The target is a DUF3015 domain-containing protein from a Betaproteobacteria bacterium.

Target sequence: MKTLSPTLAALAVAGALSAAGAAQAATVTECRAAVGFNAASGAWGAVAASTDYFLSRRTVGSCEVKVVGSSSKGKPTTSTLLLGGPMTQDECSLYNYLSSVDSKLNQAKVSDAYVMISGMVAKVGDLFATGKLGAAGYEKILPAAQAAQQCIYELMTTP

Starting minibinder sequence: EELEVKKDATEEEVKEVVREAFKDSELKVHNIEVEEVFGKFWAVTVYLSKEDEFNEDTATFRFYFVEKV

Structure prediction before any mutation:
């Protein structure tokens, strides 16, 4: 029996003002942390910890990740982060989704970041549904990607 | 170096834009796979090698997001 109350955890919600909810608007820095670009944490870290659960037979010897940054003159710059393999193409594609999300957040293109993180969430679901990502990897990656997605959604909708 | 395509571009038009980017490259394009991302971007994987025959062990994959404008 699984029951869930939609308001069970709310402590200070009884008043006319829910200042905690209003004061917890997401920031670009928080959302970039949830993405975890090139870190052992966040969605990136979940992917990196799940290499053995990518089940496609084809691997690459290295993964080129495109990184778009900003120069001191305000023009976008591009560079390549080279990740050592072997890894599947599917794993490499997820790093590139996350790099794109991070780059869009860094450029204040929040709506584009939301599209990209949503694309990653959909890709993770498809990889699991088609047998290309094992359940243990799916259970680690999906929640982390969804946490980043939720952060970016909140950032996008904050007045 | 972000690539763009028309909003109504076909998959083949997207692939051609990407092939043109490698026109003068030492790397040979062996395949291009594309997927739409919610009608706003194309996710593009380019299979590259210096050799005439594709070899997964020595190949390079490049990933692009091509904006639909």
């Amino acid at each position: 029996m699984k029951t869930l109350s939609p308001t069970l955890a709310a402590l200070a919600v009884a008043g006319a003002l829910s200042a905690a909810g209003a004061a917890q608007a997401a920031t670009v820095t928080e959302c970039r942390a949830a993405v975890g670009f090139n870190a052992a944490s966040g969605a990136w870290g979940a992917v990196a910890a799940s290499t053995d659960y990518f089940l496609s037979r084809r691997t690459v010897g290295s993964c080129e990740v495109k990184v778009v940054g900003s120069s001191s003159k305000g023009k976008p710059t591009t560079s390549t982060l080279l990740l050592g393999g072997p890894m599947t193409q599917d794993e490499c594609s997820l790093y590139n989704y996350l790099s794109s999300v991070d780059s869009k957040l860094n450029q204040a293109k929040v709506s584009d970041a939301y599209v990209m993180i949503s694309g990653m969430v959909a890709k993770v679901g498809d990889l699991f549904a088609t047998g290309k990502l094992g359940a243990a990897g799916y259970e680690k990656i999906l929640p982390a990607a969804q946490a980043a997605q939720q952060c970016i959604y909140e950032l996008m909708t904050t007045p | 170096e972000e690539l763009e395509v028309k909003k109504d571009a076909t998959e083949e038009e997207v692939k051609e834009v990407v092939r043109e980017a490698f026109k003068d490259s030492e790397l040979k394009v062996h395949n291009i796979e594309v997927e739409e991302v919610f009608g706003k971007f194309w996710a593009v994987t380019v299979y590259l090698s210096k050799e005439d025959e594709f070899n997964e062990d020595t190949a390079t994959f490049r990933f692009y997001f091509v904006e639909k404008v």

All structures and binding effects described here are computed, and only experiments could confirm them.

## Trial 1: Y47L

Problem: What does Y47L, in the binder's second strand, do to the starting design?

Solution: The modelled interface improves. Y47 lay against target Q89, whereas leucine rests on target R58. Nearby, binder T60 gains a hydrogen bond to target S62, and binder F61 pairs its backbone with target S62 and E64, although binder F65 loses touch with target N96. The smaller side chain may let the strands settle together. This design becomes the current lead.

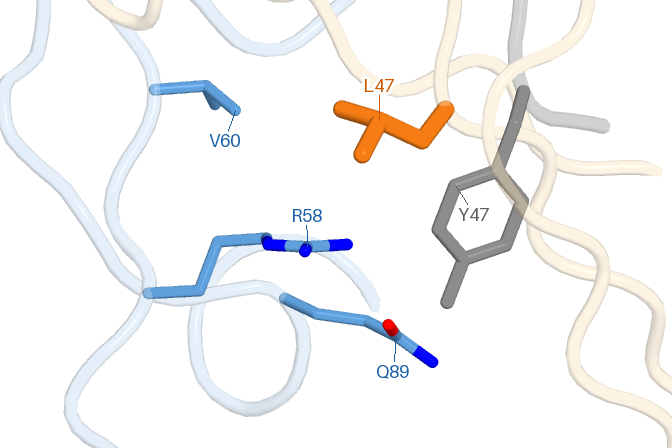
Y47L near target R58, V60 and Q89, with the old side chain gray, the new one orange and target residues blue. The close-ups each come from a single predicted structure, whose polar contacts are dashed; some don't hold up in repeat predictions, and the text doesn't count them.

## Trial 2: R62E

Problem: How does the current lead respond to R62E, a charge reversal in its third strand?

Solution: Predicted binding is reduced. R62 formed a salt bridge with target E64, and glutamate would put like charges together. That is a plausible cost, but the variant cannot be placed reliably, so its contacts are unknown. The swap is set aside.

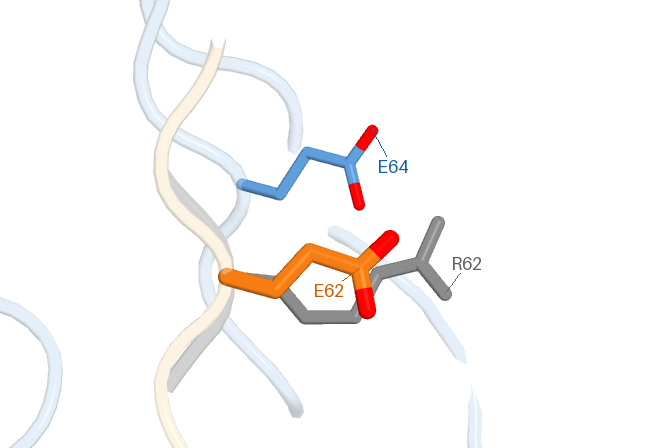
R62E beside target E64.

## Trial 3: T45K, L47Y and R62E

Problem: What if R62E comes with T45K and L47Y in the binder's second strand?

Solution: The result is a large predicted gain. Like the threonine before it, K45 lies against target Q89, but it adds a hydrogen bond. The restored Y47 gives up leucine's contact with target R58 and only grazes Q89. E62 trades the salt bridge to target E64 for a like-charge approach, yet also rests against the positive target K66.

The binder shifts. Its E2 and F41 engage target K104, and its E56 forms a salt bridge with target R57, while hydrogen bonds to target T59 and G61 disappear. R62E was unfavorable alone, so context seems to matter, but no single swap can take the credit. All three enter the current lead.

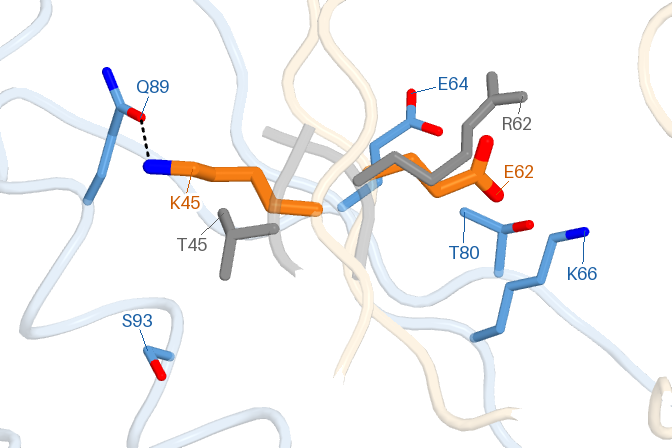
R62E and T45K among target E64, K66, T80, Q89 and S93.

## Trial 4: T60Y

Problem: What follows from T60Y in the binder's third strand?

Solution: The modelled interface deteriorates. T60 hydrogen-bonded to target S62 and sat against E64, while tyrosine only brushes S62. Binder D57 and A59 also lose backbone bonds to target G61 and S62. A short hydroxyl side chain seems to suit this close approach better than a bulky ring, and T60 stays.

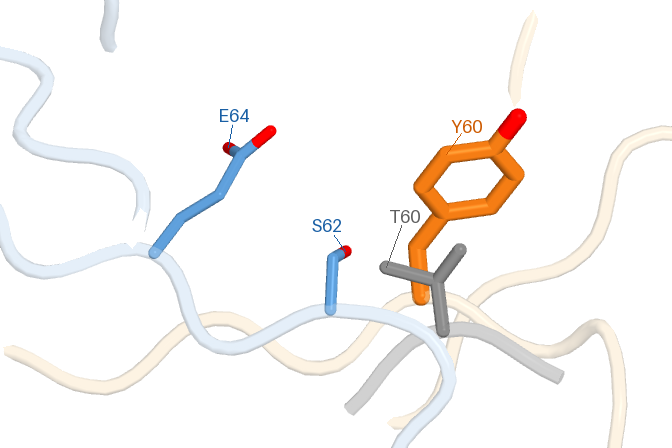
T60Y beside target S62 and E64.

## Trial 5: F65Y

Problem: F65Y adds a hydroxyl to a ring in the binder's third strand. What is the effect?

Solution: Predicted binding is sharply reduced. Tyrosine keeps phenylalanine's contacts with target N96, Y97, S100 and M116, and even adds a hydrogen bond to the Y97 backbone. The contacts do not explain the loss, though burying a hydroxyl may cost more than the bond repays. The current lead keeps F65.

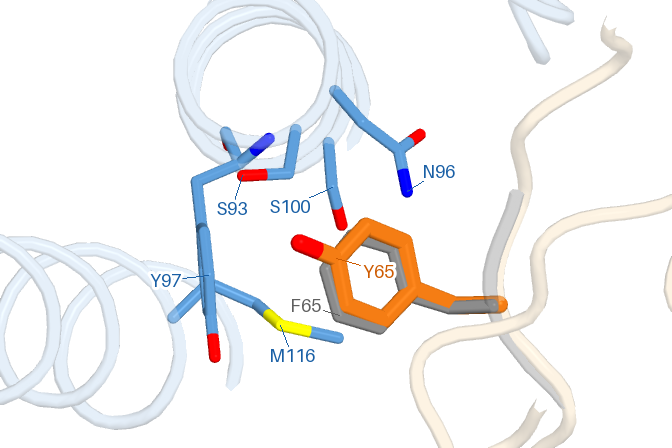
F65Y among target S93, N96, Y97, S100 and M116.

## Trial 6: F61R

Problem: How does the binder fare with F61R in its third strand?

Solution: There is a large predicted loss. F61 lay against target T59 and Q89 and paired its backbone with S62 and E64. Arginine hydrogen-bonds to Q89 but keeps only that partner. Binder E56 loses its own bond to Q89, and binder D57 lets go of target V60 and G61. The phenyl ring probably steadies the strand pairing in a way a flexible, charged chain cannot, and it is retained.

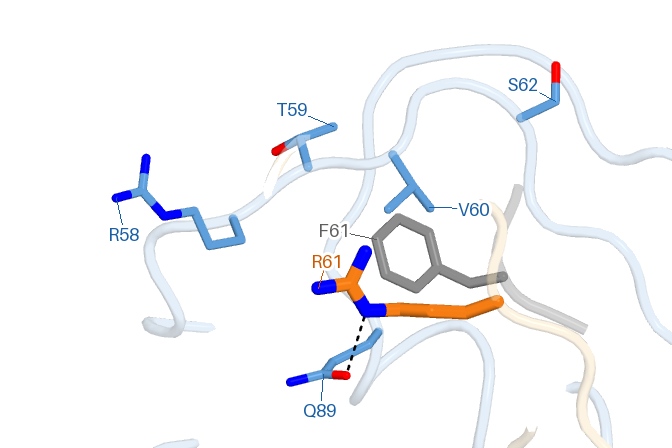
F61R near target R58, T59, V60, S62 and Q89.

## Trial 7: V37Y

Problem: What happens with V37Y in the binder's first strand?

Solution: Predicted binding falls steeply. V37 made a compact nonpolar contact with target Y97. The tyrosine variant has no trustworthy placement, so crowding by the larger ring is only a possible explanation. Valine stays.

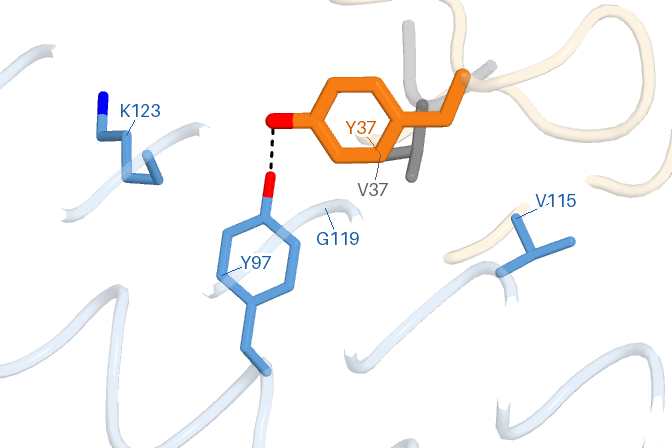
V37Y near target Y97, V115, G119 and K123.

## Trial 8: E67M

Problem: E67M removes a charge from the binder's third strand. What is the result?

Solution: The modelled interface deteriorates. E67 sat near the like charge of target D112, and methionine only skims K104, D112 and M116. The binder shifts: its F41 gains target Y97 and its F61 gains target V60, but its V37, F38 and F41 lose target Y97, V115 and K104, respectively. That disruption may outweigh any relief from repulsion, and E67 is kept.

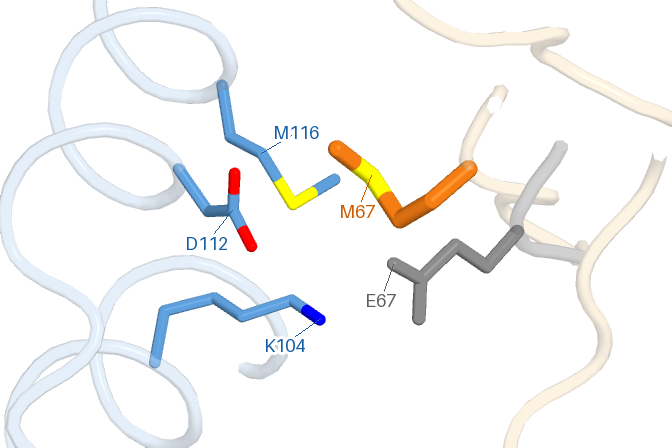
E67M near target K104, D112 and M116.

## Trial 9: A59N, F61K and F65I

Problem: What comes of A59N in a binder loop, together with F61K and F65I in the following strand?

Solution: They bring a large predicted loss. N59 lacks alanine's backbone bond to target S62. K61 keeps target Q89 and the backbone pairing with E64, but loses T59 and S62. I65 still touches target N96, S100 and M116, but not Y97. Binder T60 also loses its bond to target S62, and binder F63 leaves target Q89. Weaker strand pairing and thinner packing may both contribute, but the blame cannot be divided. None is adopted.

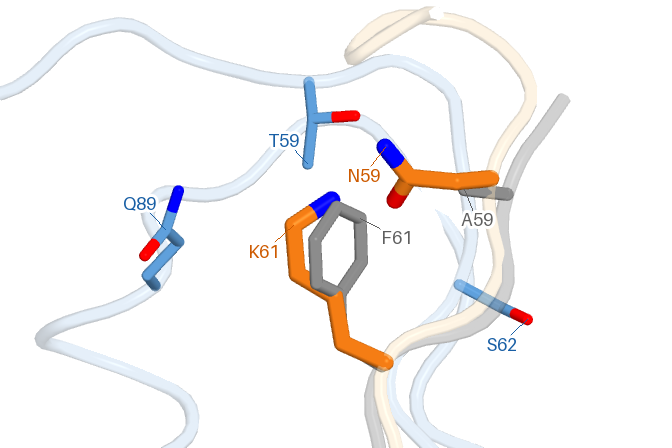
F61K and A59N near target T59, S62 and Q89.

## Trial 10: Y47R

Problem: What does Y47R do in the binder's second strand?

Solution: Predicted binding is reduced. Both side chains make only glancing contact with target Q89, but with arginine, binder E56 loses its hydrogen bond to that residue. The cost may therefore be indirect. The current lead retains Y47.

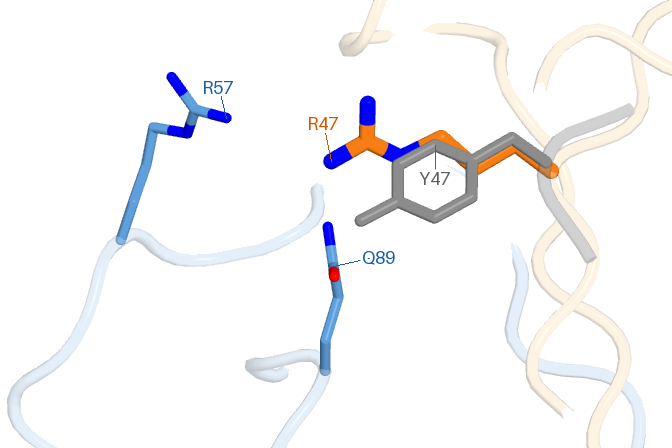
Y47R near target R57 and Q89.

## Trial 11: A43S, K45L and F63Q

Problem: How do A43S and K45L in the binder's second strand combine with F63Q in its third?

Solution: The outcome is a predicted loss. S43, like alanine, hardly reaches target Y97. L45 loses lysine's hold on target Q89. F63 covered target C63, Q89, C92, S93 and N96 and paired its backbone with E64 and K66. Glutamine keeps only S93 and N96, hydrogen-bonding to the former.

As the binder shifts, its Y47 engages target R58 and Q89, but its E2, E35 and E56 lose salt bridges to target K104, K123 and R57. Losing the ring probably matters, though its effect is not isolated. All three swaps are dropped.

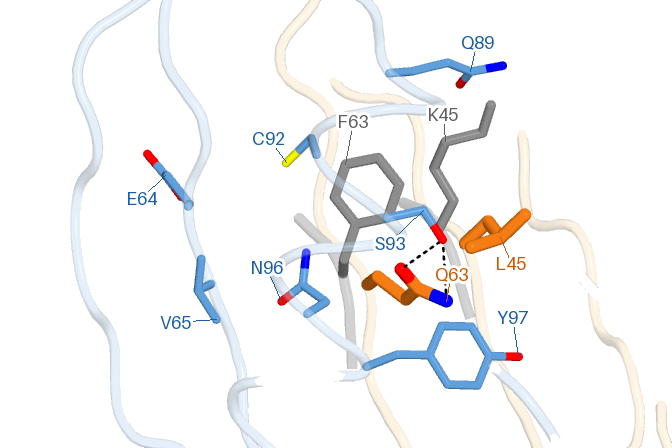
F63Q and K45L among target E64, Q89, C92, S93, N96 and Y97.

## Trial 12: E1D, K40E and D57N

Problem: What happens when the binder takes E1D at its tip, K40E in its second strand and D57N in a loop?

Solution: The modelled interface deteriorates. E1 only grazed target P76 and T78, and aspartate has no lasting contact. E40 still touches target V115 but loses lysine's salt bridge to D112. N57 gives up aspartate's salt bridge to target R57, its contact with V60 and its backbone bond to G61. Lost charge pairing is a likely cause, though the swaps cannot be judged separately. The current lead is unchanged.

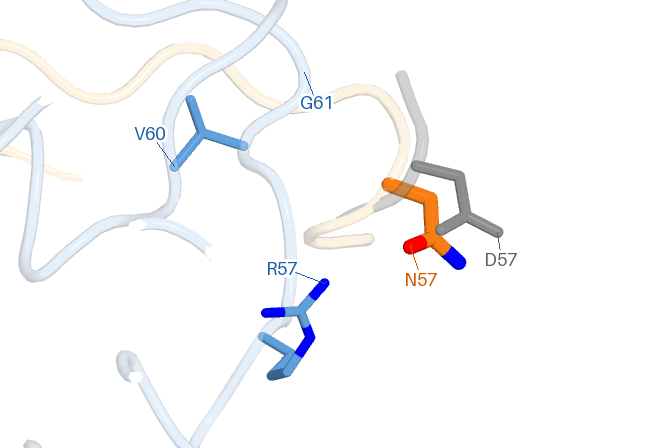
D57N near target R57, V60 and G61.

## Trial 13: F22Y

Problem: What is the effect of F22Y in the binder's helix?

Solution: Predicted binding is improved. F22 had no persistent contact with the target, while tyrosine just reaches target K66. A hydroxyl may suit this polar edge, but so faint a contact does not fully explain the gain. F22Y joins the current lead.

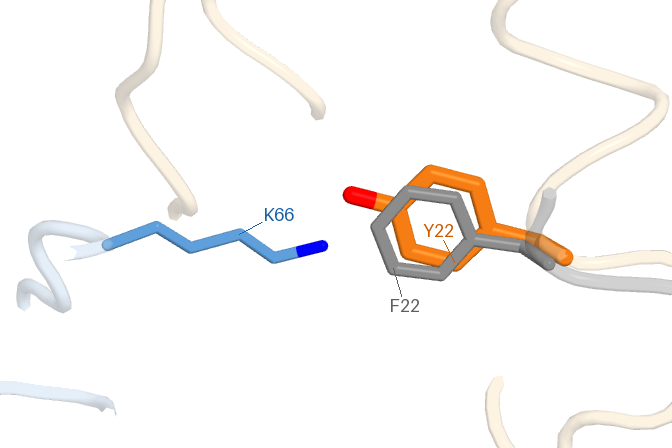
F22Y beside target K66.

## Trial 14: F65Y

Problem: With Y22 in place, how does the binder respond to F65Y?

Solution: The predicted loss is again large. F65 nestled among target N96, Y97, S100 and M116, and this time the tyrosine variant settles into no dependable position. Both attempts suggest that the site disfavors the added hydroxyl. F65 remains.

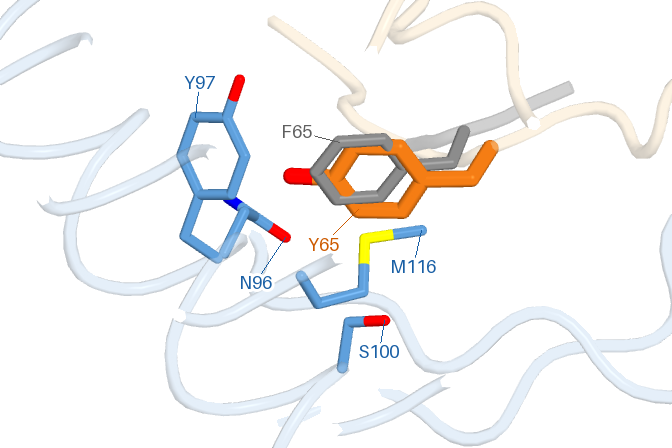
F65Y near target N96, Y97, S100 and M116.

## Trial 15: E2R

Problem: What does E2R, near the binder's N terminus, change?

Solution: Predicted binding drops markedly. E2 rested on target V68 and formed a salt bridge with K104. Arginine could turn that attraction into repulsion, although the variant's placement is too uncertain to show it. The swap is discarded.

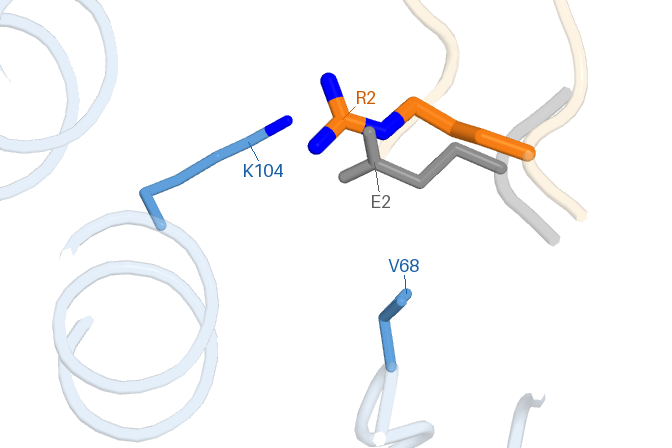
E2R near target V68 and K104, with the variant laid onto the earlier design's pose.

## Trial 16: F41H

Problem: F41H exchanges one ring for another in the binder's second strand. How does it fare?

Solution: The modelled interface deteriorates greatly. F41 spanned target K104, D112, V115 and M116, whereas histidine reaches only M116. Binder E62 gains contact with target K66, but binder K40 and E56 lose salt bridges to target D112 and R57. The smaller, more polar ring seems to cover this patch poorly, so F41 stays.

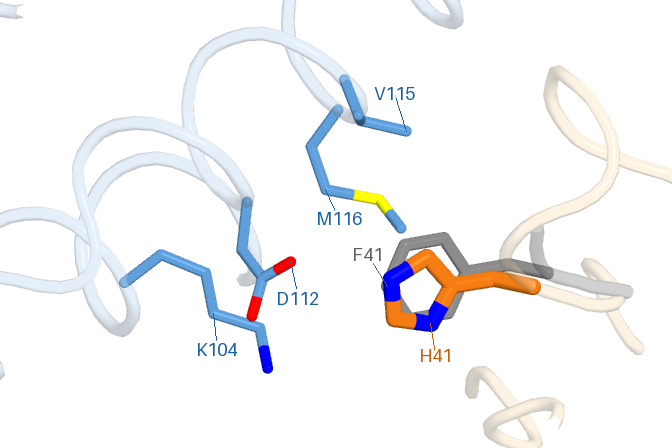
F41H among target K104, D112, V115 and M116.

## Trial 17: A59S

Problem: What results from A59S, in the loop before the binder's third strand?

Solution: It gives a predicted loss. Alanine's backbone bond to target S62 disappears, leaving serine in light contact with G61 and S62. Asparagine lost the same bond in trial 9, so alanine may better support the local backbone shape. A59 is kept.

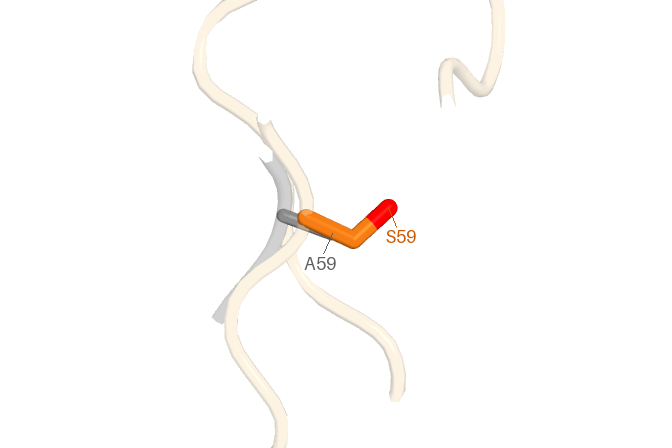
A close-up of A59S, with no target residue near enough to be drawn.

## The final design

The best design overall comes from trial 13. It differs from the start by F22Y, T45K and R62E, with a confidently modelled interface and much improved predicted binding.

Final sequence: EELEVKKDATEEEVKEVVREAYKDSELKVHNIEVEEVFGKFWAVKVYLSKEDEFNEDTATFEFYFVEKV

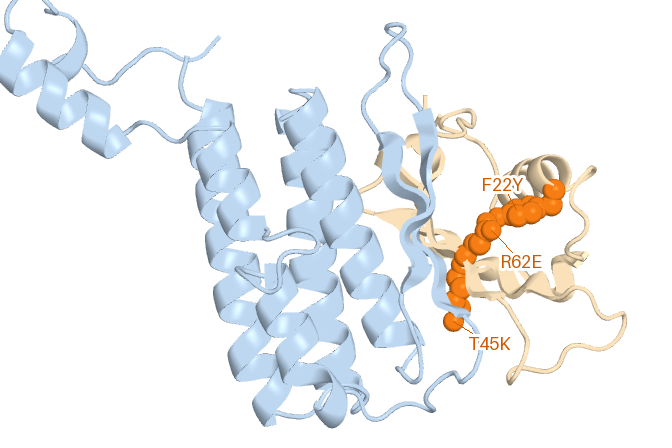
The final complex, with the target pale blue, the binder pale orange and side chains that differ from the start as orange spheres.

## What this target wants

The predictions favor a binder that pairs its backbone with the target strand at S62, E64 and K66, through binder A59, F61 and F63. Small side chains suit positions 59 and 60, with threonine at 60 bonding to target S62.

They also favor nonpolar cover for the target's helices: phenylalanine at binder 61 and 63 around target Q89 to N96, at 65 against Y97 and M116, and at 41 against V115 and M116. Compact binder V37 meets target Y97, and binder F38 covers target S118 and G119.

Around this core, the favored design pairs binder E2 with target K104, E35 with K123, K40 with D112, and E56 and D57 with R57. Binder K45 bonds to target Q89 and binder E62 pairs with target K66, though these swaps were favorable as part of a group. Tyrosine is preferred to phenylalanine at binder 22.

The predictions disfavor polar or charged replacements for the core phenylalanines, even tyrosine at 65, as well as bulky rings at 37 and 60 and charge reversal at 2. A new hydrogen bond or the removal of a like-charge pair does not ensure a predicted gain, especially when packing or strand pairing is lost.